Single substitutions in a minibinder against a BlaI/MecI/CopY family regulator

The target was a BlaI/MecI/CopY family transcriptional regulator from Peptostreptococcaceae.

Target sequence: MNFNIKRLPDGEFSIMKIIWGLNPPITTHDISQSSNFDVNLKPQTVLTILARLTEKGFLTSERKGKERLYTPIISEKEYLDIETGDFLHRYSGNSMGSLIKTLCNESKLTKQDLDDLKIWFSKKE

Starting binder sequence: MSVEEKLYAALEMPPEERLRRLEAYRDIVEEMIRERGISDGLIHLLGFLIGAIAEAREKIREEARQ

Computed backbone of the complex, before any changes:
């Protein structure tokens, strides 16, 4: 089965991040009890996100009584390896120095990201 | 120094310091992703850092065989 492993929107990634920190099988109650859960998310929004994640191949779900149980199909490490691997594969013949030019000159980092990275990297120097 | 200049400077370091610096940068980018979510830029930067770390580790192994 081919899974559609594409970049997750921020809301979906935040929910997956919570799920990856829990022991499957996982309910919506388990998600809402996480310290990382955005209490402003309405229950219907969480259900919509879970349905999208299931459709995209990140979760399996099964109904047990009144509730759905969710189980992640891939780990956080596997997801990040896939996402970062696409970049490395596209430029696999290039030196690390040449990749810096591609990374910085293609303007995929926002100005706010660049400003913050400049400061945060300086703290580790 | 800009982010671009910082990345070049890190690659010019001796392999052990390069690795330590790149691992610190990788940890920062992972934290930004956790706080702000994924973007193309942050994922590509993370991918670059992972590749550069692997290359630094290989260089350390090569020098240990001398």
């Amino acid at each position: 089965m081919n899974f559609n492993i594409k970049r997750l929107p921020d809301g979906e990634f935040s929910i997956m991040k919570i799920i990856w920190g829990l022991n499957p099988p996982i309910t919506t109650h388990d998600i809402s009890q996480s310290s990382n859960f955005d209490v402003n998310l309405k229950p219907q929004t969480v259900l919509t996100i879970l349905a999208r994640l299931t459709e995209k191949g990140f979760l399996t779900s099964e109904r047990k009584g009144k509730e759905r149980l969710y189980t992640p199909i891939i780990s956080e490490k596997e997801y990040l390896d896939i996402e970062t691997g696409d970049f490395l594969h596209r430029y696999s013949g290039n030196s690390m120095g040449s990749l810096i030019k591609t990374l910085c000159n293609e303007s995929k980092l926002t100005k706010q990201d660049l400003d913050d990275l400049k400061i945060w990297f300086s703290k580790k120097e | 120094m800009s982010v671009e200049e910082k990345l070049y400077a890190a690659l010019e370091m001796p392999p052990e310091e390069r690795l330590r610096r790149l691992e610190a940068y990788r940890d920062i980018v992972e934290e930004m992703i956790r706080e702000r979510g994924i973007s193309d830029g942050l994922i590509h930067l993370l991918g670059f850092l992972i590749g550069a770390i692997a290359e630094a580790r290989e260089k350390i192994r090569e020098e240990a065989r001398q």

All structures and binding outcomes described here were computed predictions, not experimental measurements.

Once I43F was introduced into binder helix 3, the predicted interaction persisted essentially unaltered. I43 had rested against target E83 and T84, whereas the phenylalanine lay against target I74, E78, Y79 and I82. Binder I38 lost target Y79 and binder L42 lost target L109, so gains and losses may have cancelled. The starting design remained the incumbent.

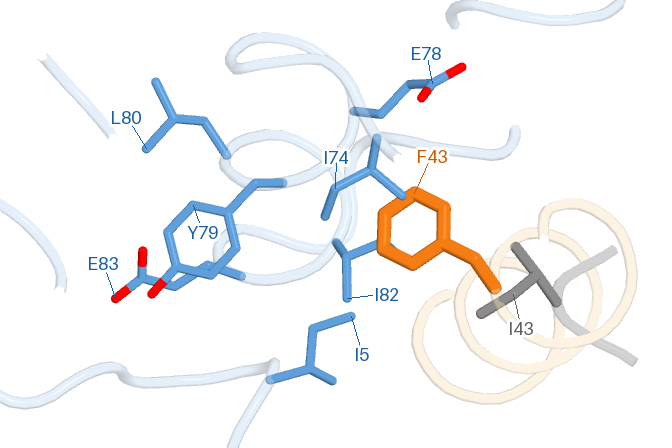
I43F near target I74, E78, Y79, I82 and E83, with the old side chain in gray, the new one in orange and target residues in blue. Here and below, any dashes link polar atoms that lie close in one sampled model; some don't hold up in repeat predictions, and the text doesn't count them.

A52W, also in helix 3, probably left the binder binding less tightly, according to the prediction. A52 had only grazed target M96, while tryptophan reached target L88, L99 and I100. However, the binder shifted, and its K6, R21 and A24 lost contacts with target K118, E125 and K124, respectively. The indole apparently fitted only at the expense of other parts of the interface.

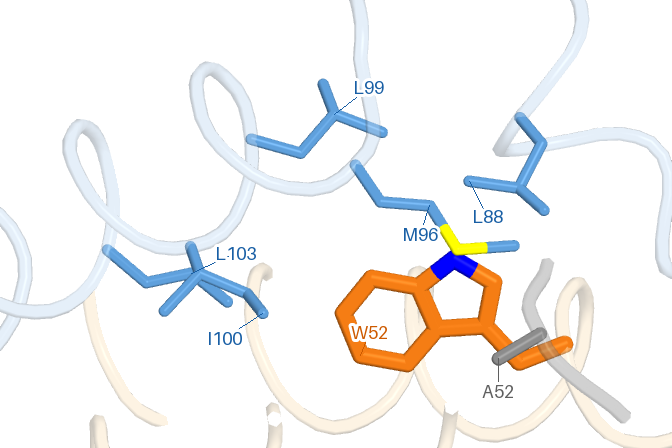
A52W with target L88, M96, L99, I100 and L103.

With R34F in binder helix 2, the complex was expected to be less stable than the incumbent's. R34 had made only marginal contact with target K17, yet the mutant could not be placed reliably on the target. That marginal contact did not explain the loss.

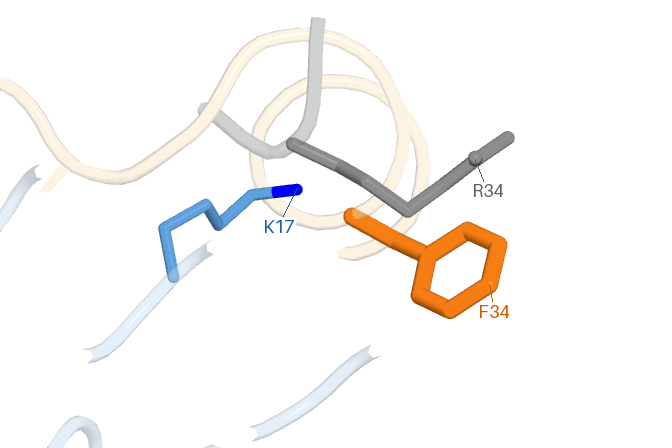
R34F beside target K17.

The effect of I28Q was to lower predicted affinity sharply. From helix 2, I28 had nestled against target W120, F121 and K124, and with glutamine no dependable binding arrangement emerged. A polar amide was presumably a poor replacement for a branched hydrocarbon against these aromatic rings.

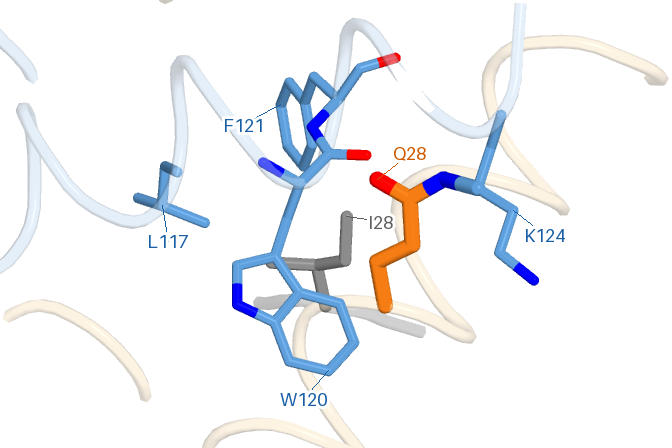
I28Q with target L117, W120, F121 and K124.

When assessed, I43Y underperformed the incumbent in predicted binding. Tyrosine exchanged the contacts with target E83 and T84 for target Y79. Binder H44 lost target F87, and binder D40 came close to the like-charged target D10. Since phenylalanine had been tolerated, the added hydroxyl seemed a likelier cause than ring size.

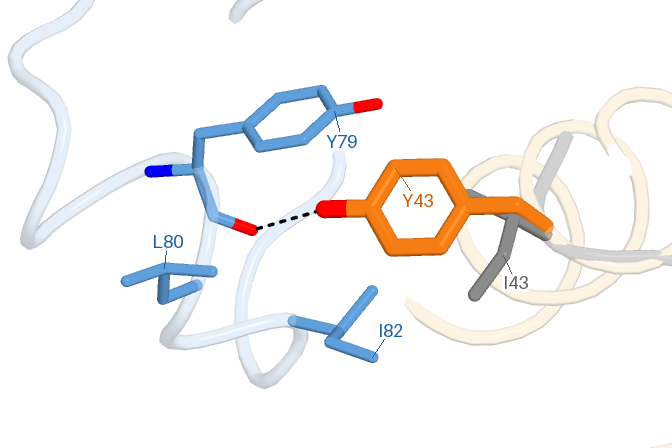
I43Y near target Y79, L80 and I82, with the old binder superposed on the new pose.

Once I43N was introduced, the modelled interaction weakened. Asparagine gave up target E83 and T84 and merely brushed target E78. The binder moved, and its I38 separated from target F13, among other losses. Together, the substitutions at position 43 suggested a preference for a wholly nonpolar side chain.

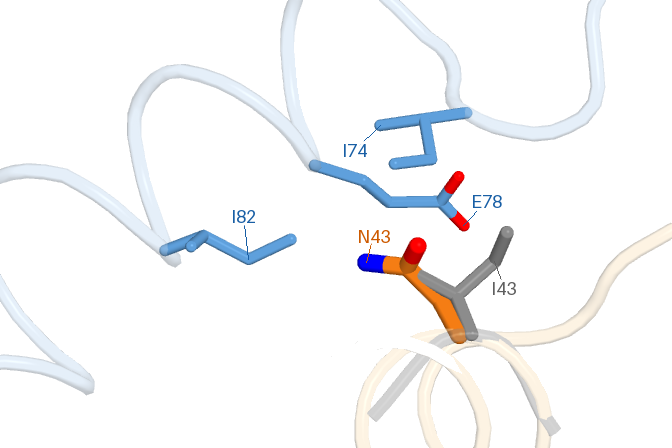
I43N near target I74, E78 and I82, with the old binder superposed on the new pose.

H44V, in helix 3, was predicted to leave the binder binding about as tightly. Histidine had touched target F87 and K108; valine kept F87 and met target L103 in place of K108. The imidazole thus appeared dispensable, but the substitution was not carried forward.

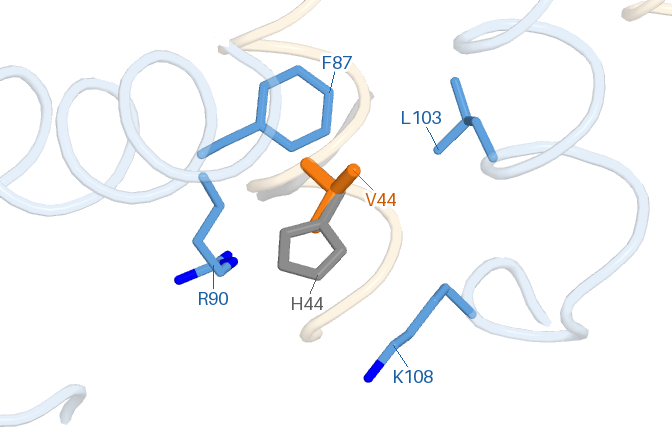
H44V with target F87, R90, L103 and K108.

With E35I in binder helix 2, the complex was expected to be about as stable as before. Isoleucine settled against target W120, which the glutamate had scarcely reached. Binder K6, R21 and A24 meanwhile lost contacts with target K118, E125 and K124, perhaps offsetting the new hydrophobic contact. The incumbent was retained.

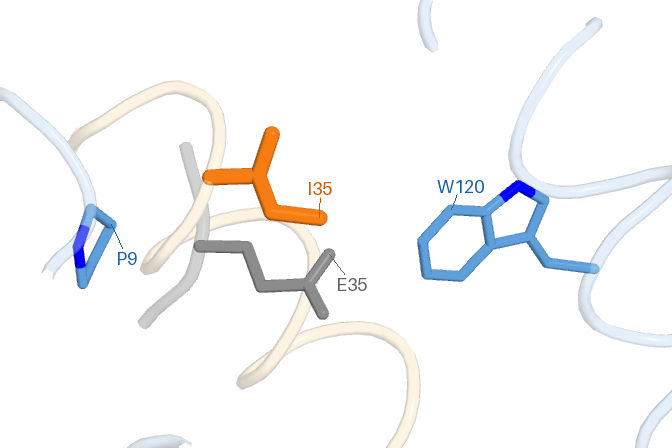
E35I with target P9 and W120.

The effect of E4G, in helix 1, was a large drop in predicted affinity. E4 had lain against target I100 and C104, and the glycine mutant had no well-defined position on the target. Glycine removed the side chain that made those contacts and may also have destabilized the start of the helix.

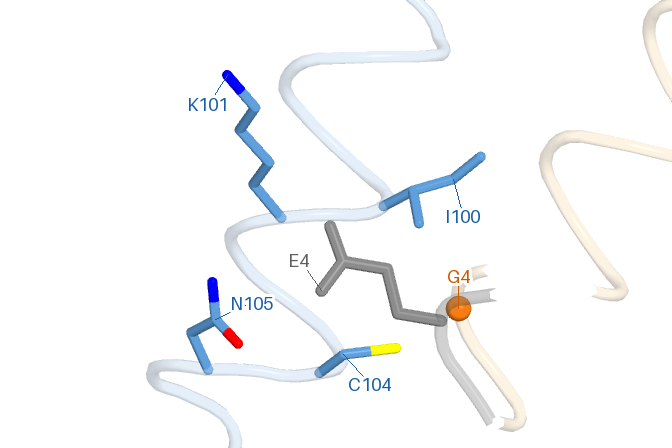
E4G with target I100, K101, C104 and N105.

When assessed, L49F outperformed the incumbent in predicted binding. L49, in helix 3, had made no consistent contact with the target, whereas phenylalanine reached target F121. The larger ring plausibly filled out the hydrophobic cluster that binder Y25, I28 and V29 formed around that residue. Binder I43 also gained target L80, although binder L42 lost target L109. This mutant became the incumbent.

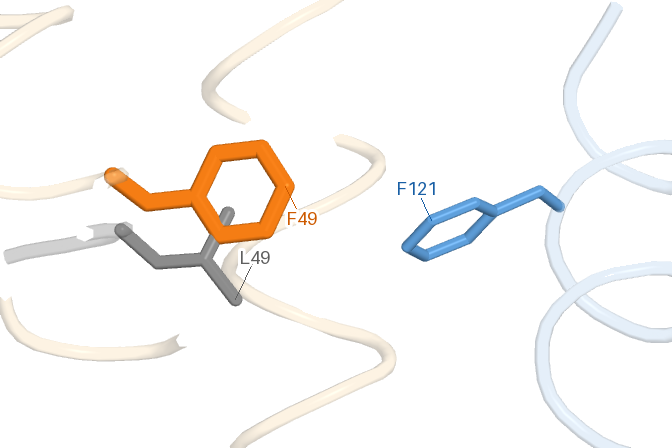
L49F beside target F121.

Once F48I was introduced into the new incumbent, the predicted interaction weakened greatly. F48 had extended from helix 3 to target M96, I100 and L103, and the mutant yielded no trustworthy complex. Hydrophobicity alone seemed insufficient here, probably because the shorter, β-branched isoleucine could not cover the same surface.

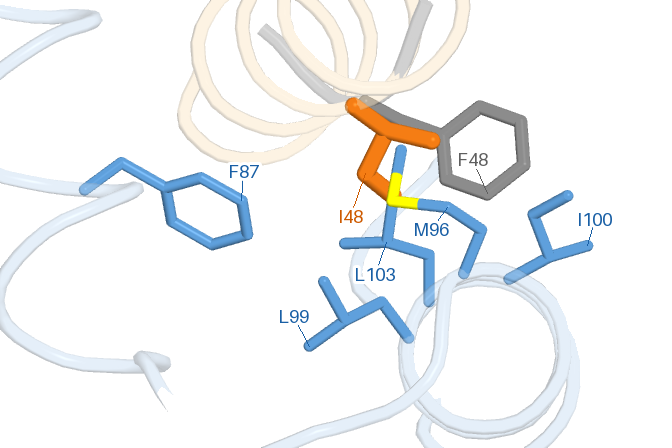
F48I with target F87, M96, L99, I100 and L103.

Y8S, in helix 1, probably left the binder binding less tightly, as modelled. The tyrosine had covered target G97 and I100, while serine hardly reached I100. A glycine leaves a flat patch on a helix that a ring can lie against, and serine was likely too small to use it.

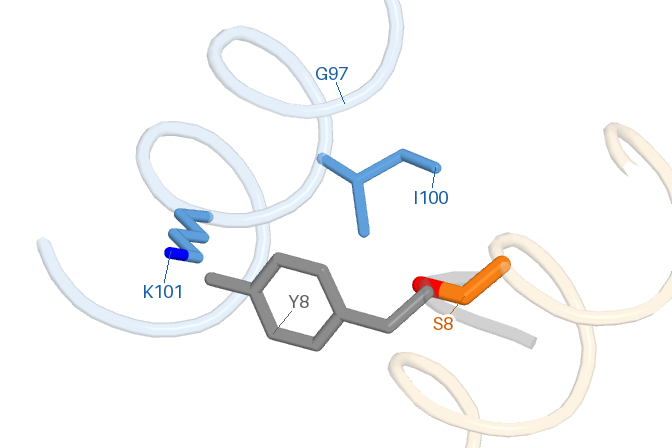
Y8S with target G97, I100 and K101.

With D40H at the start of binder helix 3, the complex was expected to be far more stable. D40 had formed salt bridges with target R7 and K108. Histidine gave up those bridges but still touched both residues, added contacts with target F13 and Y79, and hydrogen-bonded to Y79. Binder I43 also gained target Y79, while binder I50 lost target T84. A polar ring apparently suited this partly aromatic site better than a complementary charge did. The mutant, carrying L49F+D40H, became the incumbent.

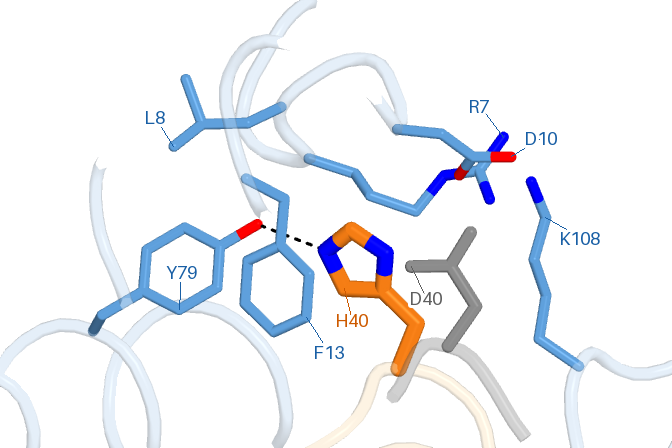
D40H with target R7, F13, Y79 and K108.

The effect of I28V on predicted affinity was negligible. Valine preserved the contacts with target W120, F121 and K124, suggesting that a slightly smaller branched hydrocarbon served equally well. The incumbent kept I28.

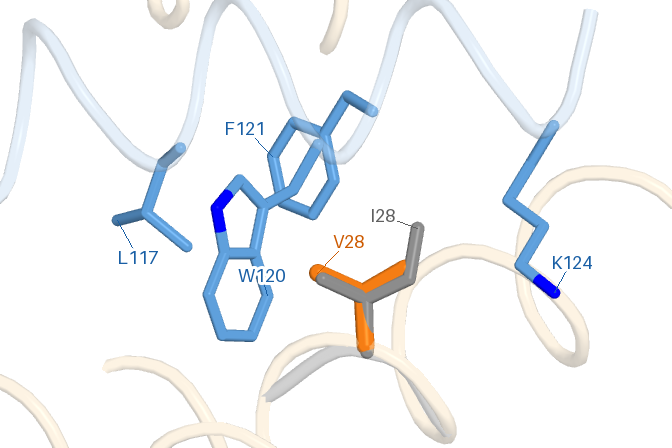
I28V with target L117, W120, F121 and K124.

When assessed, L7M performed like the incumbent in predicted binding and was not adopted. Both side chains reached target I100 from helix 1, and no other contact changed. Their similar size and hydrophobicity probably made them interchangeable.

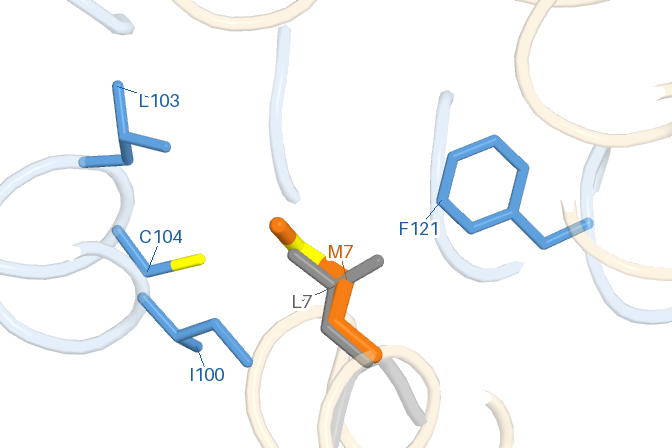
L7M with target I100, L103, C104 and F121.

Once M32L was introduced into helix 2, the modelled interaction persisted much as before. Leucine kept methionine's contact with target L117 but not that with target D116, and binder R36 also lost its packing against D116. That packing appeared to contribute little. The incumbent was retained.

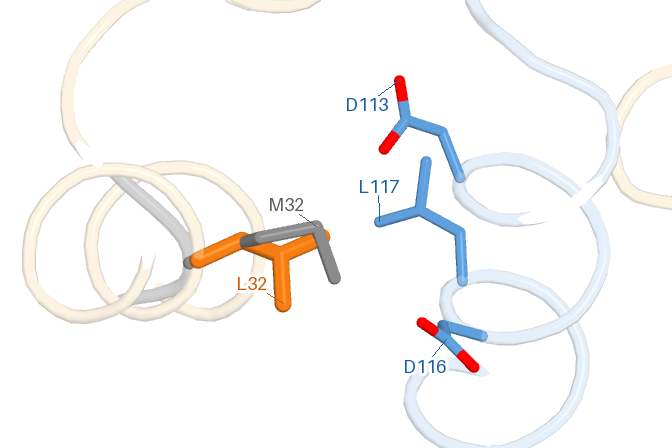
M32L with target D113, D116 and L117.

S39Y, in the loop before helix 3, was predicted to leave the binder binding about as tightly. Serine had only skimmed target F13 and D113. Tyrosine lay against target L109, T110 and D113, hydrogen-bonding to D113 and the T110 backbone. Losses elsewhere, including binder H40 with target K108 and binder E31 with target W120, may have balanced these gains, and the substitution was not kept.

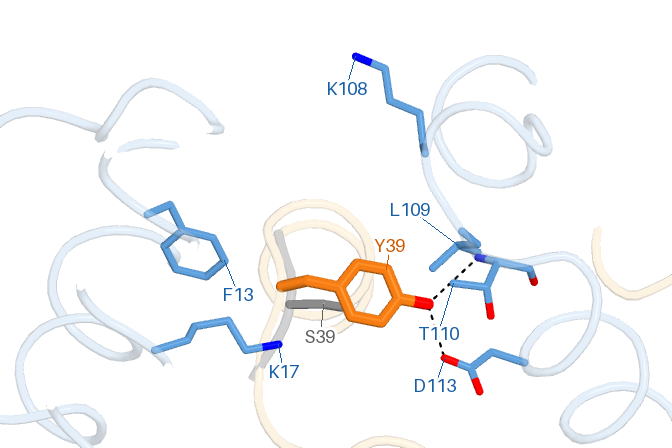
S39Y with target F13, K108, L109, T110 and D113.

With K6Q in binder helix 1, the complex was expected to be about as stable as before. Lysine had contacted target K118 and F121, with a hydrogen bond to target S122 and a salt bridge to target E125. Glutamine kept the packing and instead hydrogen-bonded to E125 and the K118 backbone, so the positive charge seemed unnecessary. The incumbent was unchanged.

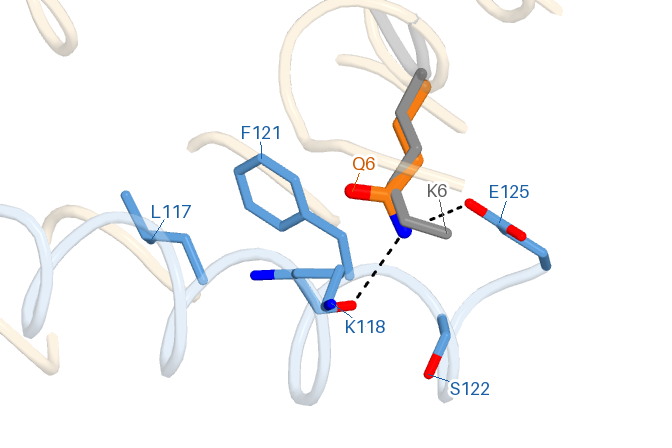
K6Q with target K118, F121, S122 and E125.

The effect of I28Y was to lower predicted affinity. Tyrosine retained target W120 and reached target L117, but lost target F121 and K124. Binder Y25 also lost its packing and hydrogen bond with target E125. Taken with the glutamine and valine mutants, this suggested that position 28 needed a compact aliphatic side chain.

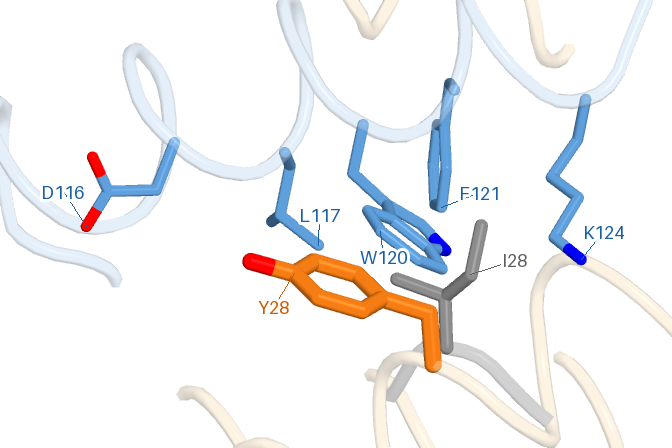
I28Y with target L117, W120, F121 and K124.

The best design overall carried L49F+D40H. It was predicted to bind far better than the starting design, and its interface was modelled with confidence.

Final binder sequence: MSVEEKLYAALEMPPEERLRRLEAYRDIVEEMIRERGISHGLIHLLGFFIGAIAEAREKIREEARQ

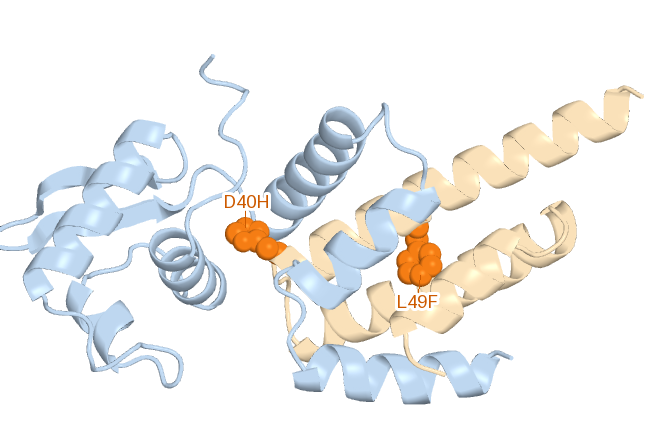
The final complex, with the target in pale blue, the binder in pale orange and the side chains introduced by L49F+D40H as orange spheres.

The predictions favored a binder that covered the target's hydrophobic patches with side chains of fitting size. Around target M96, I100, L103 and C104, they favored phenylalanine at binder position 48, tyrosine over serine at 8, glutamate over glycine at 4, and leucine or methionine at 7. Around target W120 and F121, they favored isoleucine or valine at binder position 28 and phenylalanine at 49. Around target F13 and Y79, they favored histidine at binder position 40, which gave the largest gain, with a nonpolar residue at 43.

The predictions disfavored shrinking binder residues 4, 8 or 48, placing polar groups at 28 or 43, and introducing tryptophan at 52 or phenylalanine at 34. Binder positions 6, 32, 35, 39 and 44 tolerated the substitutions tried without benefit, and the added contacts at 35 and 39, accompanied by losses elsewhere, did not raise predicted affinity.